The binder covers an acidic surface of a DUF6907 domain-containing protein from Streptomyces; the target sequence may represent just one domain of that protein. The surface consists mostly of loops, several containing glycine, with contributions from strands and a helical segment.

Target sequence: MVATTRPKIEAGRHPLIKNLSSPESRYRMTVAIPSPSGERLVPASVRGQIVHVSCPDWCVVDHAAADEHHLEDVSHLGKQLSMTAPVGLTGSEDVLVAHVSQWPFSGETHPYLALDATGCGEFSELTKVQALAFADQLVAHAAQLRALAASITD

Starting design, a 90-residue minibinder: GIEERIDELVEELKEAEEGYEEIAYDFFFELIDEGFDQEEIRNAFELARQKILEKFKGASREKREEVLAALREVSKKAYAKLEKLRRRKQ

Predicted structure:
Amino acid sequence: MVATTRPKIEAGRHPLIKNLSSPESRYRMTVAIPSPSGERLVPASVRGQIVHVSCPDWCVVDHAAADEHHLEDVSHLGKQLSMTAPVGLTGSEDVLVAHVSQWPFSGETHPYLALDATGCGEFSELTKVQALAFADQLVAHAAQLRALAASITD
Amino acid sequence: GIEERIDELVEELKEAEEGYEEIAYDFFFELIDEGFDQEEIRNAFELARQKILEKFKGASREKREEVLAALREVSKKAYAKLEKLRRRKQ
């Protein structure tokens, strides 16, 4: 399982303390990290060394246990959503596998919805708008599937 | 070419009685080690699946489903590796 994206450290500062873009701003930002939707410092193992990384409250990864080879491989994963679908005549597989994902230490740092529609392990990276649009498609498709099922004669 | 190598993979899977995941793993991870990118690996998985469906028509249904399931497990591992490699190139 690959975890993705950088942690989001809130960069904006409270207007009252806006002149603290220097080291004092780091201290103030660390102290002001939001509790309710905030991030917390957690141990992460990188090449057997413990570093502390900012971890959002939706992340379920045990970063100390994961032990990545590179700091850039550390990523945050949210709770997984999936559904079981029939495959072939007697089998089933998990499809529509999704979770929030973020790679705090490589290029693109904004959280996104990781979606593996077929269950093959290849995740698309959806913005919030794209994810909601796909969810709307699923709702519409489910309605059509019900209509097809209802048309089967007994 | 890659298609010929996939034909050889499919024949090996057809002849095997077990160990499908290991056979497929060794094949696709060799491609990754050779530097094939995610699109090329996706196309290789799609071609392998297509050839299995075509050439295993005479095999037992149970075997065909087991081989396809093994490919699916390998694809999960392959794409996870490819995602990390892509991110490190940024």

The binder meets this surface mainly through helix 4, supported by helix 3. All structures and changes in binding described here are computational predictions, and none has been confirmed by measurement. Each candidate is made from the best design so far, the incumbent, and is compared with it.

## Candidate 1: A59E and R61Y

Binder Ala59 lies in a loop and has no persistent contact with the target, while Arg61, in helix 4, rests against target Leu89. Replacing them with glutamate and tyrosine gives a predicted gain, and both substitutions pass into the new incumbent.

Glu59 also stays clear of the target. Tyr61 keeps the Leu89 contact and hydrogen-bonds to target Thr90, and binder Glu83 gains a hydrogen bond to target Tyr112. A ring with a hydroxyl plausibly suits this partly nonpolar loop, but neither substitution is tested alone.

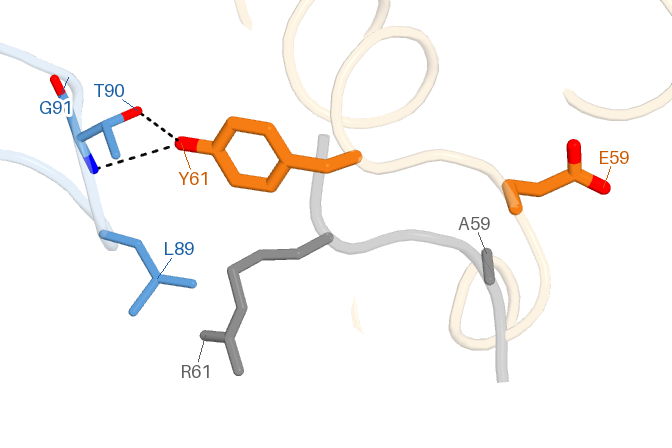
R61Y and A59E with target Leu89, Thr90 and Gly91; in the close-ups, old side chains are gray, new ones orange and target residues blue. Dashes in these pictures mark polar contacts in a single prediction; the text goes by what most predictions agree on, which may be fewer bonds.

## Candidate 2: Y79L

Binder Tyr79, in helix 4, lies across the target loop of Cys120, Gly121 and Glu122. Leucine here is computed to be strongly unfavorable.

The model no longer places the binder with confidence. Glycine leaves the loop backbone exposed, and a flat ring probably covers it better than a shorter, branched side chain can.

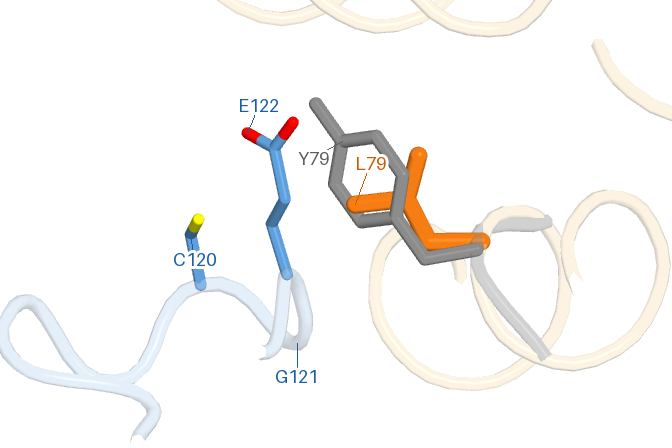
Y79L beside target Cys120, Gly121 and Glu122.

## Candidate 3: R88E

Near the end of helix 4, binder Arg88 forms a salt bridge with target Asp73. Reversing its charge brings a large predicted loss.

The binder shifts, and Glu88 only grazes target Lys8. Binder Lys84 loses its salt bridge to target Glu68, and binder Glu83 parts from target Trp103 and Tyr112. Repulsion from Asp73 may dislodge this end of the helix.

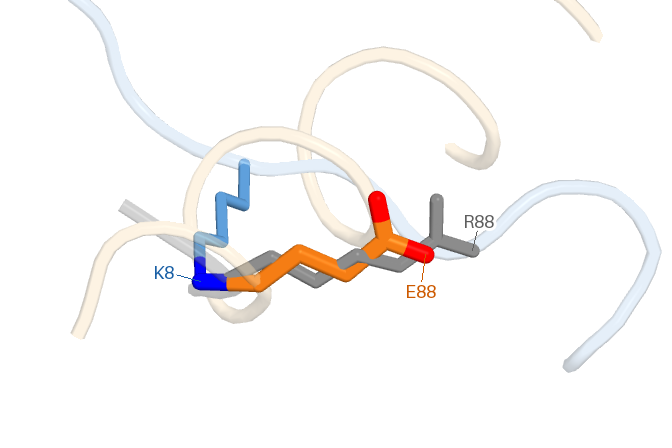
R88E with target Lys8, the old binder laid onto the new pose.

## Candidate 4: Q38K and R87T

Binder Gln38, in helix 3, hydrogen-bonds to target Glu122. Arg87, in helix 4, touches target Trp103, hydrogen-bonds to the Glu108 backbone and pairs with Glu125. Together, the substitutions are expected to reduce affinity sharply.

Lys38 touches Glu122 without the hydrogen bond. Thr87 retains Trp103 and makes a backbone hydrogen bond with target Ser106, but lacks the links to Glu108 and Glu125. Losing arginine's reach and charge is a likely cost, although Q38K may contribute.

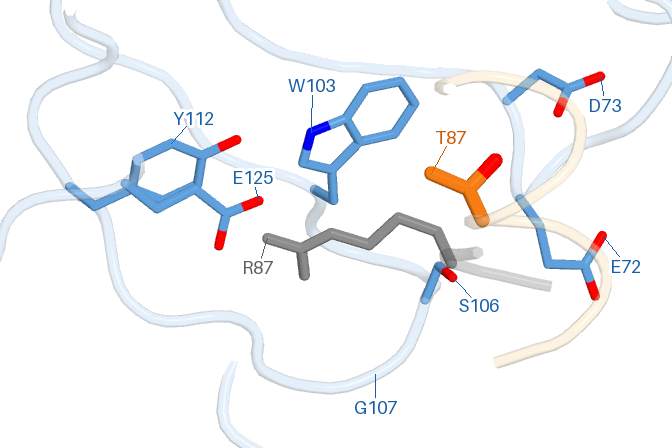
R87T among target residues including Trp103, Ser106 and Glu125.

## Candidate 5: R42L and K84Q

Binder Arg42, in helix 3, forms a salt bridge with target Glu122. Lys84, in helix 4, forms one with target Glu68 and leans against Asp73 and Trp103. The predicted loss from this pair of substitutions is large.

No reliable binding arrangement emerges. Both replacements remove positive charge facing an acidic surface, a plausible cause, but their shares cannot be separated.

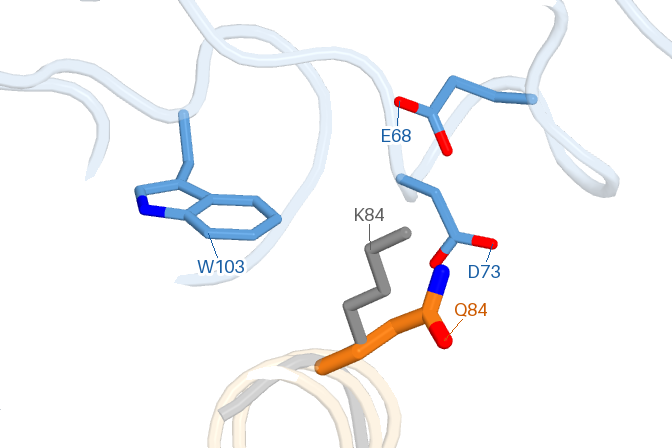
K84Q with target Glu68, Asp73 and Trp103, the variant laid onto the earlier design's pose.

## Candidate 6: Y79R

Arginine replaces the binder tyrosine that covers target Cys120, Gly121 and Glu122. The substitution is computed to be highly unfavorable.

The binder's placement becomes uncertain. Although arginine could in principle pair with Glu122, complementary charge apparently cannot make up for the missing aromatic ring.

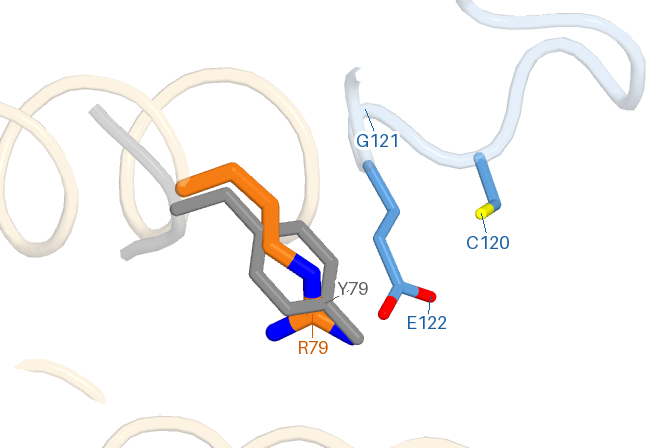
Y79R next to target Cys120, Gly121 and Glu122.

## Candidate 7: K76E

Binder Lys76, in helix 4, touches target Gly121 and shares a backbone-to-backbone hydrogen bond with Cys120. Glutamate at this position is expected to reduce affinity.

Glu76 still meets Gly121, but the hydrogen bond disappears. Since that bond does not involve the side chain, the effect is probably indirect: added negative charge may ease the helix away from the acidic surface.

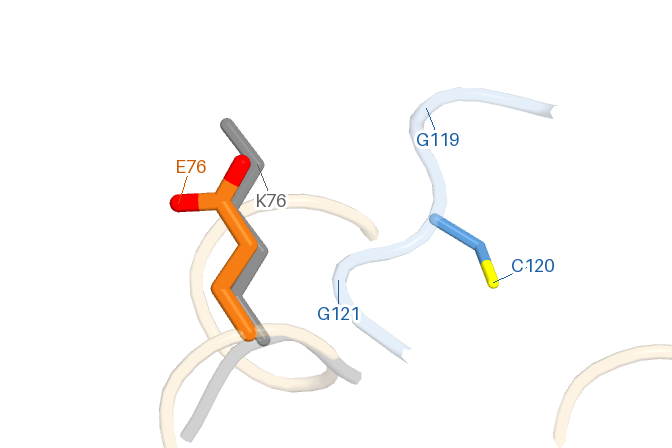
K76E against target Gly119, Cys120 and Gly121.

## Candidate 8: R86K

Binder Arg86, in helix 4, pairs with target Glu125. Lysine leaves predicted affinity essentially unchanged, and the incumbent stays.

Lys86 preserves the salt bridge, while binder Arg87 trades its hydrogen bond to target Glu108 for bonds to Ser106 and Tyr112. Either long, positive side chain seems to serve at position 86.

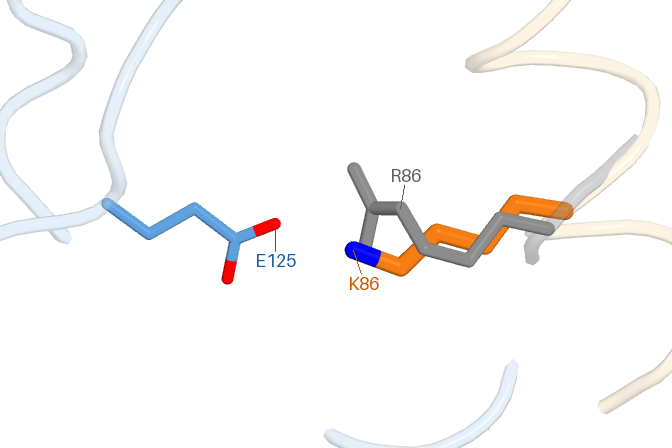
R86K with target Glu125.

## Candidate 9: K84P

Proline takes the place of binder Lys84, which pairs with target Glu68 and contacts Asp73 and Trp103. The result is a predicted loss.

Pro84 keeps only the Trp103 contact, and a new salt bridge between binder Lys76 and target Glu93 does not compensate. The missing charge is a likely cause, and proline, lacking a backbone amide hydrogen, may also distort the helix.

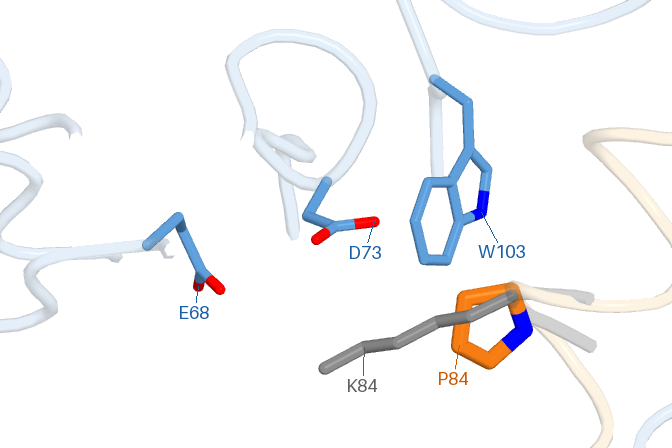
K84P with target Glu68, Asp73 and Trp103.

## Candidate 10: Y61R and R72E

Binder Tyr61 contacts target Leu89 and Thr90. Arg72, in helix 4, forms a salt bridge with target Glu93 and hydrogen-bonds to the backbone of Thr118 and Gly119. Changing both is expected to reduce affinity greatly.

Arg61 finds no lasting partner, Glu72 sits near the like charge of target Glu93, and binder Lys76 loses its backbone bond to Cys120. The charge reversal is the likelier main cause, since the starting design accommodates Arg61, but it is not isolated.

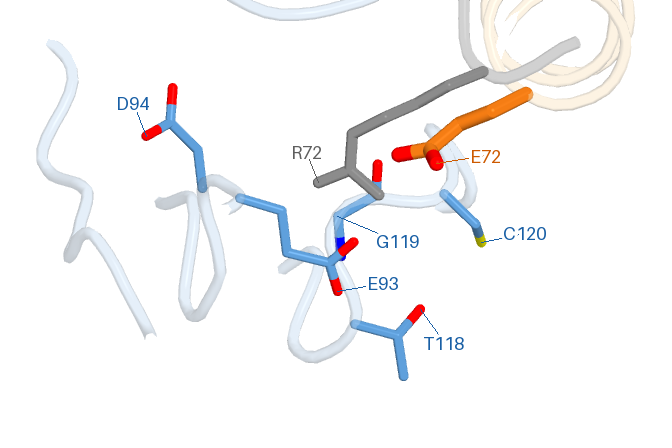
R72E among target Glu93, Asp94, Thr118, Gly119 and Cys120.

## Candidate 11: Y61H and Y79W

Other aromatic residues replace binder Tyr61, which meets target Leu89 and Thr90, and Tyr79, which spans target Cys120 to Glu122. The pair is computed to be roughly neutral and is not carried forward.

His61 only brushes Leu89. Trp79 covers Gly121 and Glu122 but not Cys120, and binder Gln38 loses its hydrogen bond to Glu122. Set against leucine and arginine, this suggests that position 79 needs an aromatic face, although the two substitutions could offset each other.

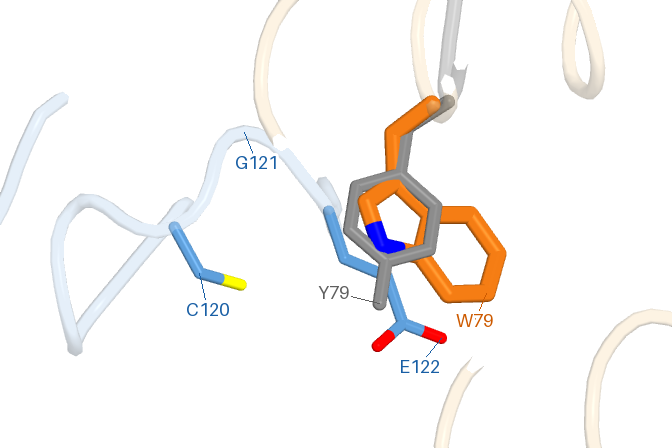
Y79W over target Cys120, Gly121 and Glu122.

## Candidate 12: R42T

Binder Arg42, the salt-bridge partner of target Glu122, is shortened to threonine. This is computed to be unfavorable.

Thr42 hardly reaches Glu122. With no other substitution present, the result points to the salt bridge as a useful attachment for helix 3.

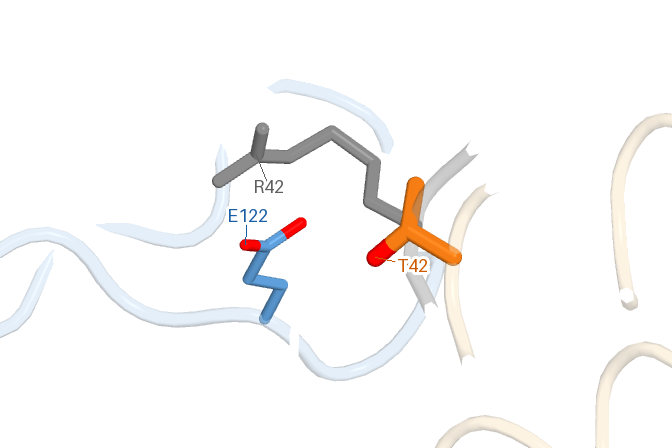
R42T with target Glu122.

## Candidate 13: Q38R and Y79R

Binder Gln38 and Tyr79 both contact target Glu122, and the tyrosine also covers Cys120 and Gly121. Arginine at both positions produces a large predicted loss.

The model cannot settle on a dependable complex. Y79R alone has a similar effect, so Q38R evidently offers no rescue, and its own influence remains unknown.

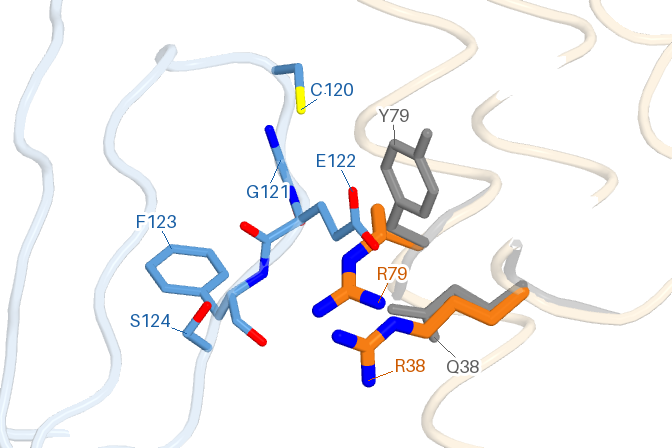
Y79R and Q38R with target Cys120 through Ser124, the variant laid onto the earlier design's pose.

## Candidate 14: Q90L

Gln90, in the loop that ends the binder, touches target Gly107. Leucine is expected to enhance affinity, and this candidate becomes the incumbent.

Leu90 makes a backbone-to-backbone hydrogen bond with Gly107 and lies against target Glu108. Binder Arg87 gains contact and a backbone hydrogen bond with target Ser106, and Arg88 meets target His70. Leucine may settle against the nonpolar part of Glu108, steadying the binder's tail along this loop.

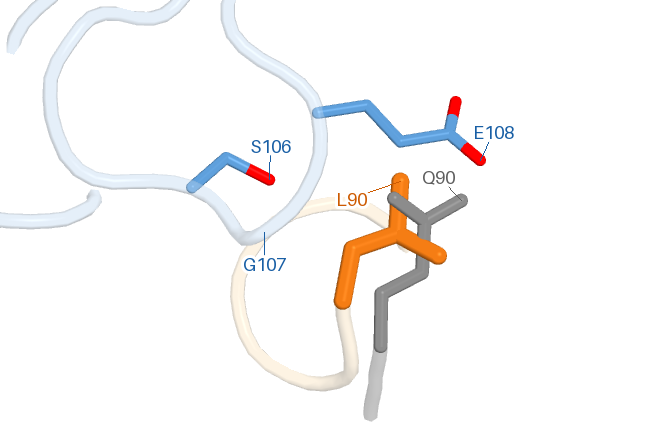
Q90L beside target Ser106, Gly107 and Glu108.

## Candidate 15: R42Q

Glutamine, longer than threonine but also uncharged, replaces binder Arg42 opposite target Glu122. A predicted loss follows.

Gln42 makes only marginal contact with Glu122, and binder Arg72 loses its hydrogen bond to target Gly119. As with threonine, polarity seems insufficient without arginine's charge and length.

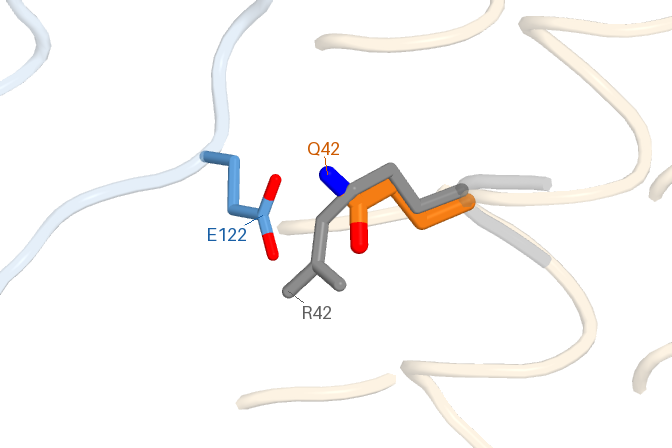
R42Q with target Glu122.

## Candidate 16: R42N and E83A

Binder Arg42 pairs with target Glu122, while Glu83, in helix 4, rests on target Trp103 close to the like charge of Glu125. The two substitutions are computed to be strongly unfavorable.

Asn42 and Ala83 scarcely meet Glu122 and Trp103, respectively. The loss exceeds those of the single substitutions at position 42, hinting that covering Trp103 matters more than relieving repulsion, although E83A is not tested alone.

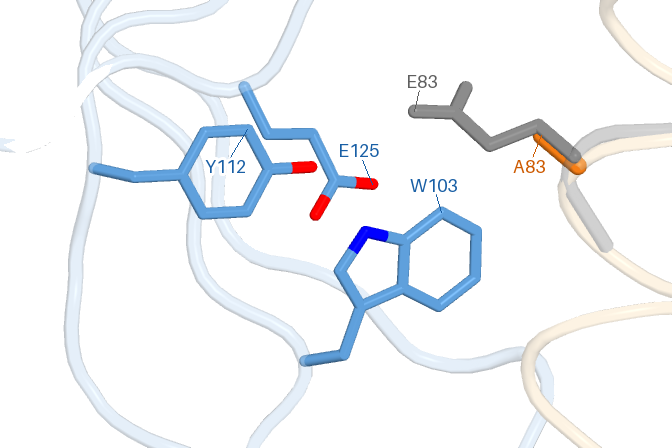
E83A near target Trp103, Tyr112 and Glu125.

## Candidate 17: Y61Q and L90I

In the incumbent, binder Tyr61 touches target Leu89 and hydrogen-bonds to its backbone, while Leu90 engages target Gly107 and Glu108. This combination is expected to reduce affinity and is not retained.

Gln61 keeps the Leu89 contact without the hydrogen bond, and Ile90 makes no sustained contact. Isoleucine branches nearer the backbone than leucine and may fit the loop less well, but either substitution could account for the loss.

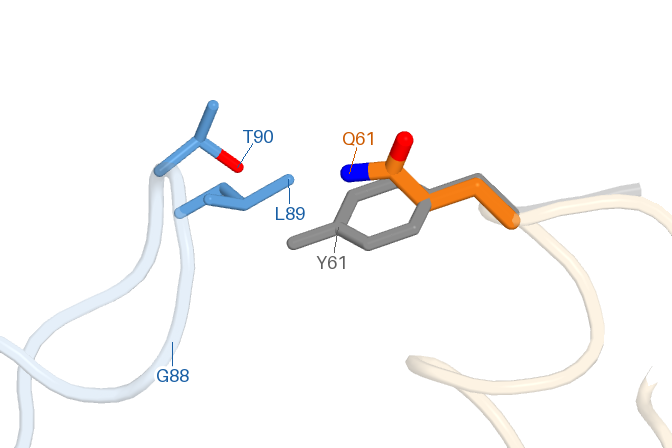
Y61Q beside target Gly88, Leu89 and Thr90.

## What the predictions favor

The best design overall is candidate 14, which carries A59E, R61Y and Q90L and shows a large predicted gain over the start.

Final sequence: GIEERIDELVEELKEAEEGYEEIAYDFFFELIDEGFDQEEIRNAFELARQKILEKFKGESYEKREEVLAALREVSKKAYAKLEKLRRRKL

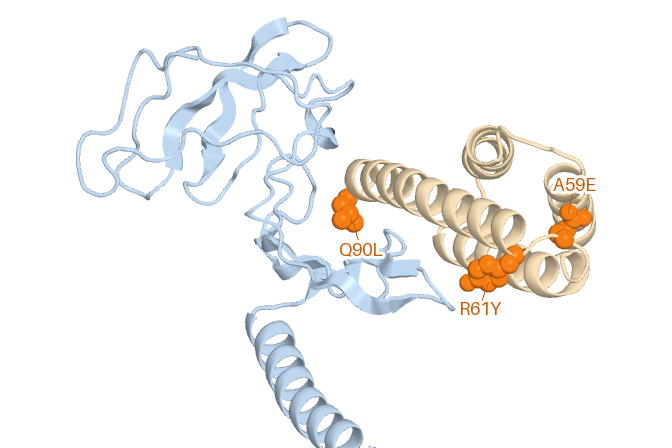
The whole final complex, with the target pale blue, the binder pale orange and side chains that differ from the start shown as orange spheres.

The predictions favor long, positive binder side chains facing the target's carboxylates: Arg42 at Glu122, Lys84 at Glu68, Arg88 at Asp73, and arginine or lysine at position 86 at Glu125. Binder Arg72 at Glu93 and Arg87 at Glu125 fit this pattern, though their evidence comes from paired substitutions.

The target's loops call for close fit as well. Binder position 79 favors an aromatic ring over target Gly121 and Glu122, with Lys76 alongside, and position 90 favors leucine against target Gly107 and Glu108. Less certainly, binder Tyr61 suits target Leu89, and position 83 benefits from a side chain long enough to cover target Trp103.

The changes to avoid, on these predictions, are glutamate at binder positions 76 and 88 and probably 72, uncharged residues at 42, proline at 84, and leucine or arginine in place of the ring at 79.